User: The target is a DoxX family protein: MALGSSLLRTVGRMATAPIFIIGGYGALTKPGGRVQMAAPTLEKIREYVPVLPDDDELLVRINGGIQLAAGTTLLLGIKPRLSALALAGSLIPTTLAGHAFWEDEEPEASAQKMQFAKNLAALGGLLVIVGTEDTRHAIAKAADKAARKAEKRGFREGKDAVREAQRS
The starting nanobody, numbered sequentially along its chain: QVQLVESGGGLVQAGGSLRLSCGASGTDLIVLYMGWYRQASGKQRELVASIFDDGIAHYADSVKGRFTISRDNAKNTVYLQMNSLKPEDTAVYYCKAFIKDFLYWGTYWGQGTQVTVSS

Modelled complex:
């Protein structure tokens, strides 16, 4: 059953990664309107993290670079837990850069809620990837320990004991 | 940079008509909807009309039947045809656009155009 689960995890990463690769590439190479979108949120973030440079374009390009790089490593299966965590960390401020739908009236509020919900779904997928990789790591470690323990006790020793008990 | 440029405002007699235009430039991204807001002196800015990229429009009750919103998706331009104008319609009219791009979205405002309706 490990093959079916491994295929699903691989397909899931491959399905999740493209939006970050494409979106990240755009933000890195053509930050343009994204800088304008992010500026109010970056101003607020700098109030909490004053070490951030006062250069909105640079921050958007850096965030885009992170999304491109971590999206690519996620797609390739290279350190998928770390990749998903990096993308999650990038996606949160990217989502906060969006306009606050709770301050708007319909029909604008519904459209903004949809964009917010789509980003939440992407974040959810990333978090599931993180959780699945943690569980797999723990299971793999436990299985390796059990395999070494079983090797030392000897499968033959157990069989011999059963055979002996049945003949005696 | 995304820029919204309003035009078509001015002075008009009560009962007259004006047509406002707003073009969005500086973006190849999807302009999901565009709309018009107005702010009379000393009052809060209020929605007048909005229209989605599929043509579905929404209107404030105070302007239904008198104002018509339309858009040209190829030019990212929205129009507000204002008929049967009343002195109460006097305000600065602002264009607003909602633009999206993969993981980003945001709204943008124009600088506004004055509409004055005289008795």
């Amino acid at each position: 059953m490990a093959l079916g689960s491994s295929l699903l995890r691989t397909v899931g990463r491959m399905a999740t990664a493209p939006i970050f690769i494409i979106g990240g590439y755009g933000a890195l190479t053509k930050p343009g309107g994204r800088v304008q979108m992010a500026a109010p949120t970056l101003e607020k973030i700098r109030e909490y993290v004053p070490v951030l440079p006062d250069d909105d374009e640079l921050l958007v390009r850096i965030n885009g670079g992170i999304q491109l790089a971590a999206g690519t490593t996620l797609l390739l299966g290279i350190k998928p837990r770390l990749s998903a965590l990096a993308l999650a960390g990038s996606l949160i401020p990217t989502t906060l850069a969006g306009h606050a739908f709770w301050e708007d009236e319909e029909p604008e509020a519904s459209a903004q809620k949809m964009q917010f919900a789509k980003n939440l779904a992407a974040l959810g997928g990333l978090l599931v990837i993180v959780g699945t990789e943690d569980t797999r790591h723990a299971i793999a470690k436990a299985a390796d320990k059990a395999a070494r323990k079983a090797e030392k006790r000897g499968f033959r020793e157990g069989k011999d004991a059963v055979r002996e008990a049945q003949r005696s | 940079q995304v820029q919204l440029v309003e035009s078509g405002g001015g002075l008009v007699q009560a009962g007259g008509s004006l047509r406002l235009s707003c073009g969005a430039s500086g973006t190849d991204l999807i302009v999901l909807y565009m709309g018009w807001y107005r702010q009379a002196s000393g009052k809060q800015r209020e929605l007048v009309a909005s229209i989605f990229d599929d043509g579905i429009a929404h209107y404030a009750d105070s302007v239904k039947g008198r104002f018509t919103i339309s858009r040209d998706n190829a030019k990212n331009t929205v129009y507000l045809q204002m008929n049967s104008l009343k002195p109460e319609d006097t305000a600065v009219y602002y264009c607003k656009a909602f633009i999206k791009d993969f993981l980003y979205w945001g709204t943008y405002w124009g600088q506004g155009t004055q509409v004055t309706v005289s008795s």
All structures and binding effects here are computed, not measured, and may be mistaken.

What does S50M+W105I do to the binder?

Expert: S50 grazes target P107, while W105 rests against target T95, G98, Q115 and F116. The pair is expected to hurt. M50 meets P107, but the pose shifts and I105 lies against target A111, Q112 and Q115. Losing the broad aromatic ring may be the cost, though neither edit is tested alone.

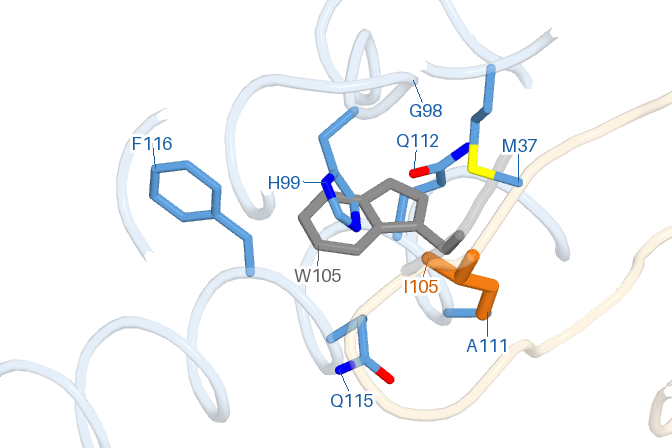
W105I, with the old side chain gray, the new one orange and target residues, including G98, Q115 and F116, blue. Each close-up shows one of several predicted models, with close polar atoms joined by dashes; the description keeps to bonds found in a majority of the models.

User: What about K100L+T107N?

Expert: In CDR3, K100 touches target Q115 near the similarly charged K118, and T107 skims target H99 and Q112. The variant is predicted to be harmless but no better, so the starting design stays. L100 keeps the Q115 contact, and N107 hydrogen-bonds to H99. The contacts don't explain why these apparent gains bring nothing.

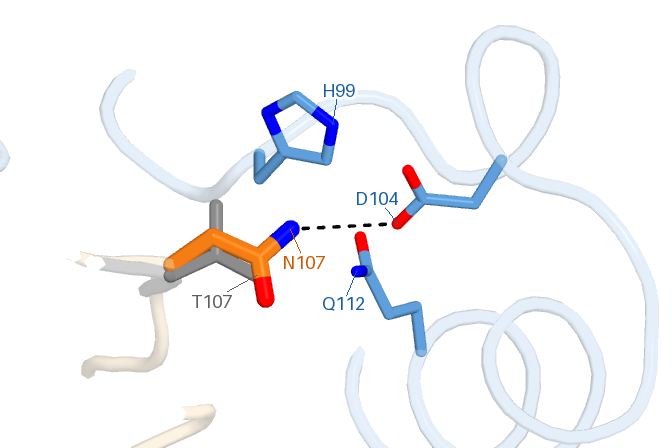
T107N beside target H99, D104 and Q112.

User: And Y33R+F102R?

Expert: Y33 in CDR1 leans on target E108, and F102 in CDR3 covers target I19, I22 and G23. The predicted effect is strongly negative. No reliable pose emerges, so new contacts are unknown. A charged arginine plausibly suits that nonpolar helical patch poorly.

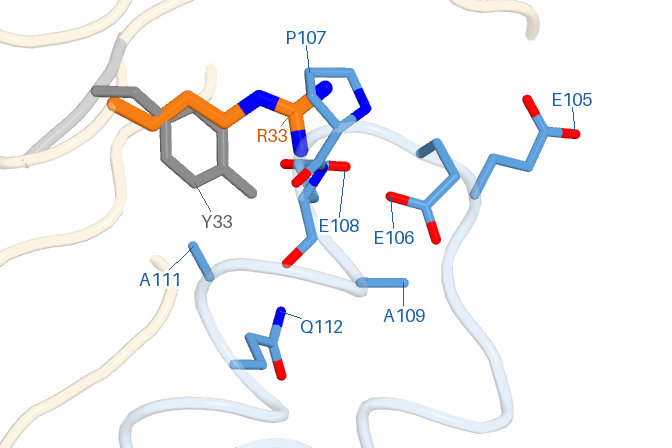
Y33R, laid onto the earlier design's pose, near target P107, E108 and A111.

User: How does F102Y+L103M fare?

Expert: F102 covers that same patch, while L103 nestles against target I19, F20 and L91, its backbone hydrogen-bonded to target N119. The modelled interaction hardly changes, and neither edit is kept. Both replacements preserve these contacts, and Y102 adds a backbone hydrogen bond to target Q115. Similar size and hydrophobic character probably explain the tolerance.

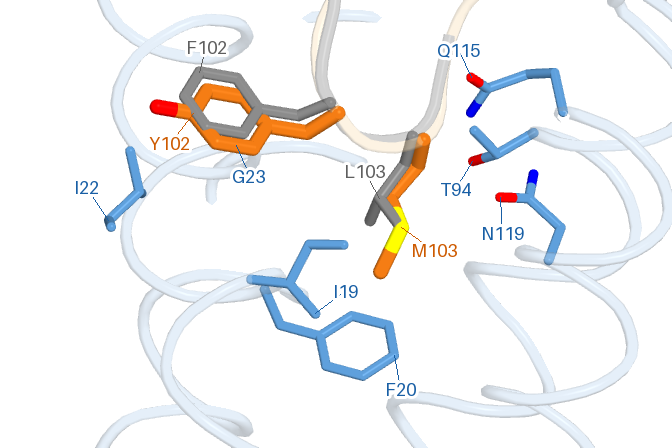
F102Y+L103M among target I19, F20, I22 and N119.

User: What happens with Y33W+T107S?

Expert: Y33 contacts target E108, and T107 only brushes target H99 and Q112. This variant is expected to help and becomes the best design so far. W33 spans target P107 and E108, and S107 hydrogen-bonds to E108 and Q112, although binder Y37 loses its bond to E108. The wider ring, the small hydroxyl donor or both could be responsible.

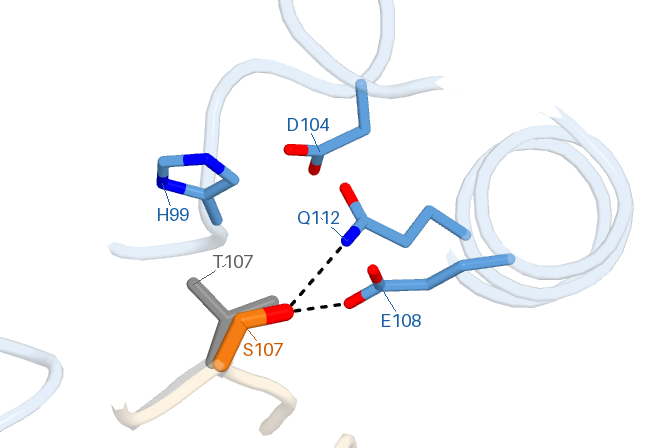
T107S with target H99, E108 and Q112.

User: Suppose F98H+Y104N is added to that.

Expert: In CDR3, F98 lies along target E108, A111, Q112 and Q115. Y104 touches target R34, M37 and T94 and hydrogen-bonds to target N63. The modelled interaction gets much weaker, with no dependable pose. Both replacements are smaller and more polar, so lost packing is a likely cause.

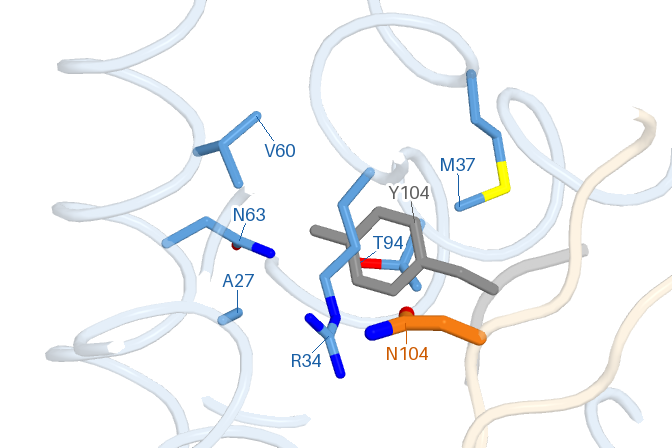
Y104N near target R34, N63 and T94.

User: What about F98Y+L103E?

Expert: F98 lines the target helix around Q112, and L103 contacts target I19 and F20. These edits are predicted to be very harmful. Y98 retains only Q112. E103 keeps the backbone bond to target N119 but leaves I19 and F20 for target L91 and T94. Placing a carboxylate in such nonpolar surroundings is probably costly, though Y98 may contribute.

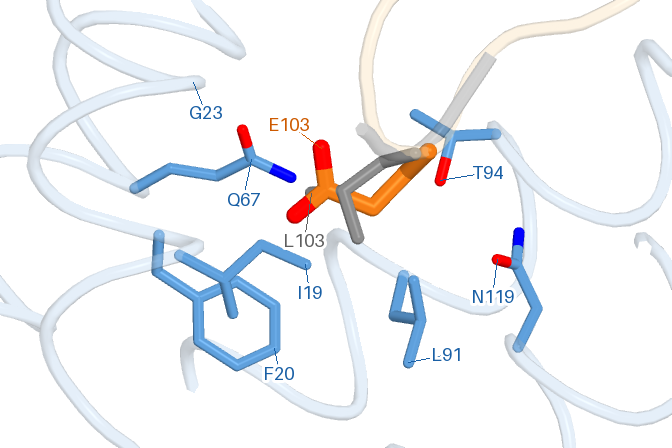
L103E among target I19, F20, L91 and T94.

User: And L29F+W105Y?

Expert: L29 in CDR1 scarcely reaches target R34 and M37, while W105 sits on target T95, G98, Q115 and F116. The predicted effect is positive, and both edits carry forward. Y105 hydrogen-bonds to the T95 backbone and keeps the other contacts. F29 makes no lasting contact, but binder L32 now reaches Q115. Tyrosine may fit better, or F29 may help indirectly through loop shape.

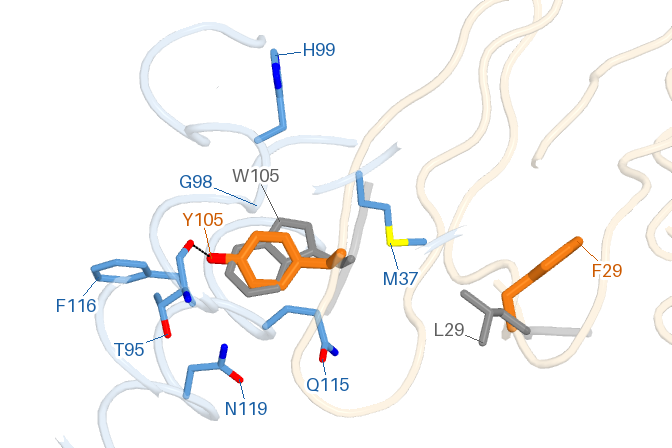
L29F+W105Y with target T95, G98, Q115 and F116.

User: What does F98L+Y108F do?

Expert: F98 touches target E108, A111, Q112 and Q115, and Y108 in CDR3 rests on target Q36 and M37. The modelled interaction gets stronger, making this the best design so far. L98 touches just A111 and Q112, and F108 keeps the same partners. The contacts don't explain the gain.

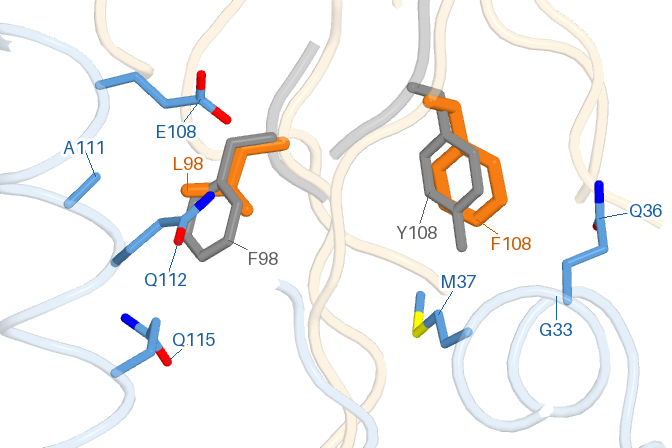
F98L+Y108F with target Q36, M37, A111 and Q112.

User: How about I30S+L98F?

Expert: I30 in CDR1 has no stable target contact, and L98 meets target A111 and Q112. The pair is expected to hurt badly, and no trustworthy pose is found. Earlier designs accommodate F98, so I30 may support the binder's loops, or phenylalanine may no longer fit alongside the other edits.

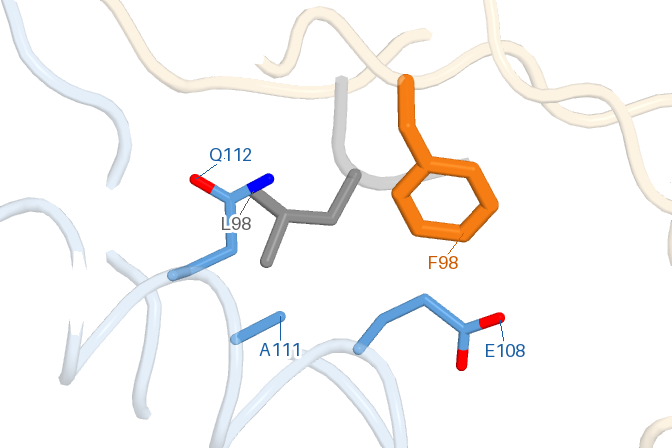
L98F beside target E108, A111 and Q112.

User: What follows from L103N+Y105T?

Expert: L103 sits against target I19, F20 and L91, and Y105 against target G98, Q115 and F116. The predicted effect is sharply negative. N103 keeps only L91 and loses the backbone bond to target N119, while T105 hardly reaches the target. Short polar side chains probably cannot cover these surfaces.

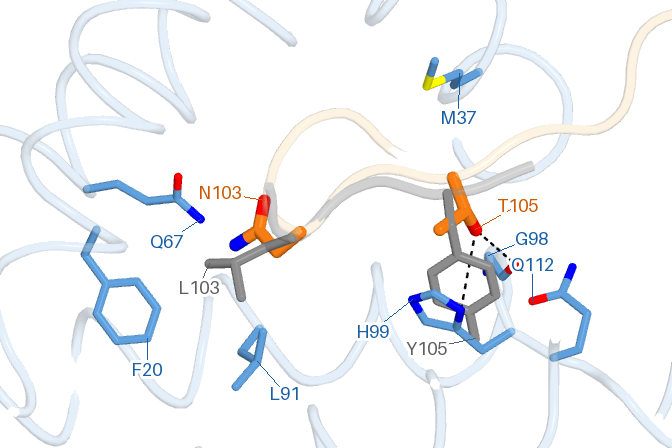
L103N+Y105T near target F20, L91, G98 and H99.

User: And K96G+Y105F?

Expert: K96 in CDR3 forms salt bridges with target D104 and E108, and Y105 contacts target G98, Q115 and F116. This variant is predicted to be harmful. G96 loses both bridges, and F105 loses G98. Removing the positive charge from an acidic patch is a plausible cause, though the missing hydroxyl could also matter.

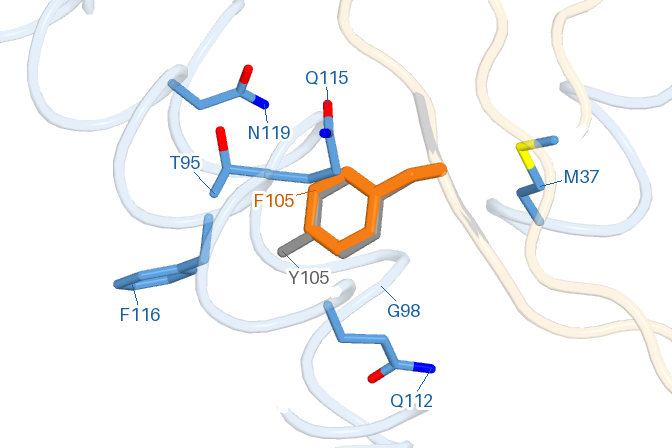
Y105F with target G98, Q115 and F116.

User: What about F102M+S107F?

Expert: F102 touches target I22 and G23, and S107 hydrogen-bonds to target E108 and Q112. Here the modelled interaction gets far weaker. M102 keeps its patch and adds target I19. F107 presses against E108 and Q112 without hydrogen bonds, and binder K96 loses its bridge to target D104. This suggests that extra packing cannot replace those polar links.

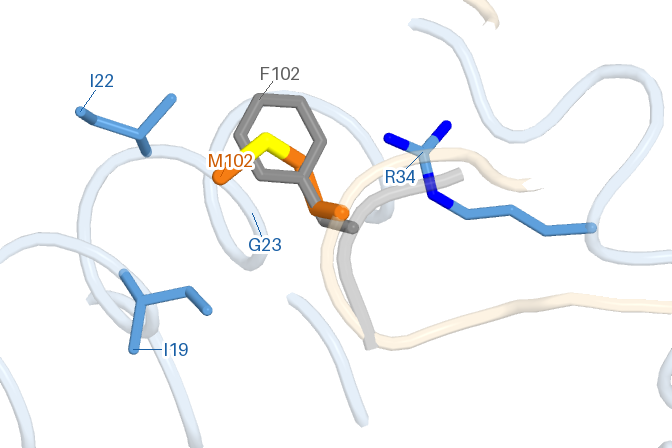
F102M beside target I19, I22 and G23.

User: How does L98E+Y104L fare?

Expert: L98 contacts target A111 and Q112, while Y104 lies against target R34 and T94 and bonds to target N63. The edits are expected to hurt considerably. E98 keeps only Q112, L104 gains target M37 but lacks a hydroxyl for N63, and binder K96 loses target D104. The missing bonds, or an added negative charge near target E108, may be to blame.

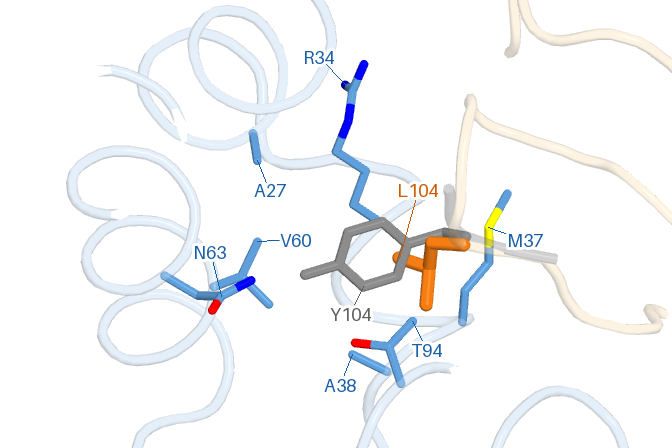
Y104L among target R34, M37, N63 and T94.

User: What does L32Y+L103A do?

Expert: L32 in CDR1 touches target Q115, and L103 covers target I19, F20 and L91. A large negative effect is predicted. Y32 adds target A111, while A103 keeps the backbone bond to target N119 but trades its hydrophobic partners for target T94. Alanine is probably too short to fill the site, though Y32 may also disturb neighboring contacts.

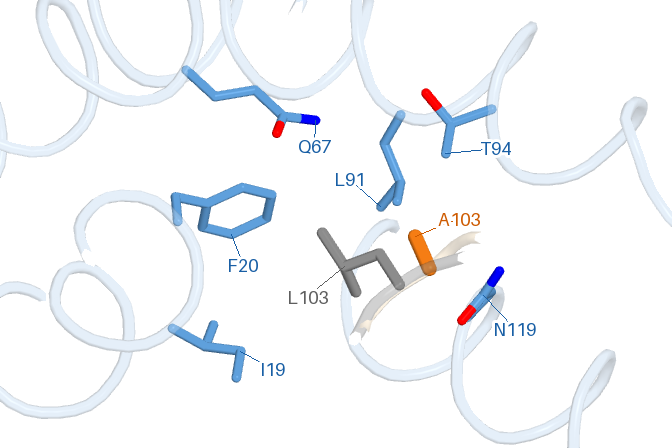
L103A with target I19, F20, L91 and T94.

User: And S50M+F108L?

Expert: S50 in CDR2 lightly brushes target P107, and F108 rests on target Q36 and M37. The modelled interaction gets weaker. M50 reaches target P107 and E108, while L108 loses M37. The missing ring may matter, but both variants containing S50M fare worse, so methionine's bulk is also suspect.

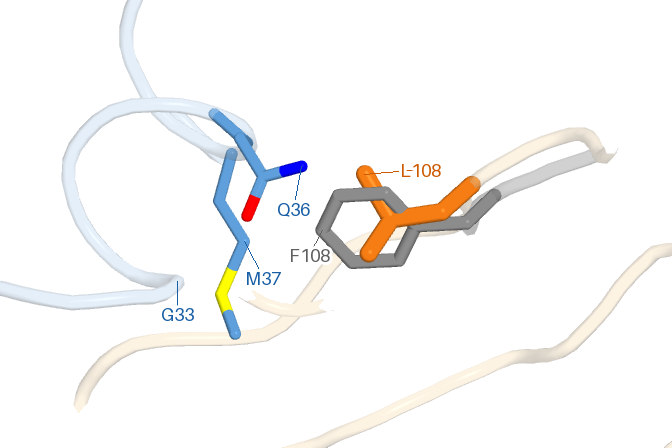
F108L near target G33, Q36 and M37.

User: Which design is best overall?

Expert: The one carrying L29F+Y33W+F98L+W105Y+T107S+Y108F, which is predicted to bind far better than the start.

Its sequence: QVQLVESGGGLVQAGGSLRLSCGASGTDFIVLWMGWYRQASGKQRELVASIFDDGIAHYADSVKGRFTISRDNAKNTVYLQMNSLKPEDTAVYYCKALIKDFLYYGSFWGQGTQVTVSS

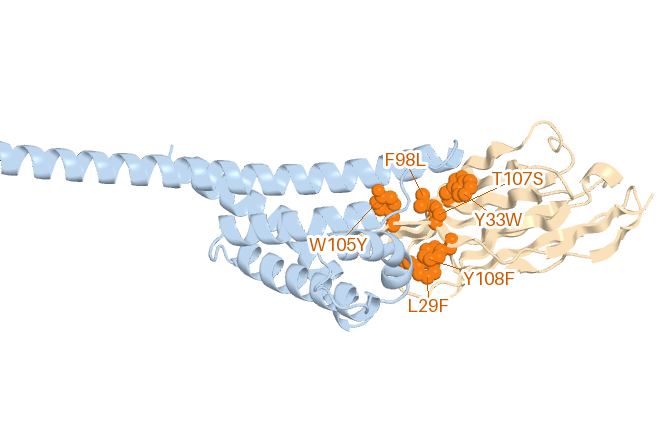
The final complex, with the target pale blue, the binder pale orange and side chains that differ from the start as orange spheres.

User: What does this target want from a binder?

Expert: The predictions favor an interface carried by CDR3, though paired edits leave individual contributions uncertain. Binder positions 102 and 103 suit sizeable, largely hydrophobic side chains against target I19, F20, I22 and L91: phenylalanine or tyrosine at 102, leucine or methionine at 103. Aromatic rings are favored at 104, 105 and 108, with the Y104 hydroxyl available for target N63. Leucine suits 98, and tryptophan suits 33 in CDR1.

The favored polar links join binder K96 to target D104 and E108, and the small binder S107 to target E108 and Q112.

The predictions disfavor variants that put charge at 102 or 103, shrink 103, remove the rings at 104 or 105, drop K96 or put a bulky ring at 107. They also suggest caution with residues such as binder I30, which may matter without touching the target.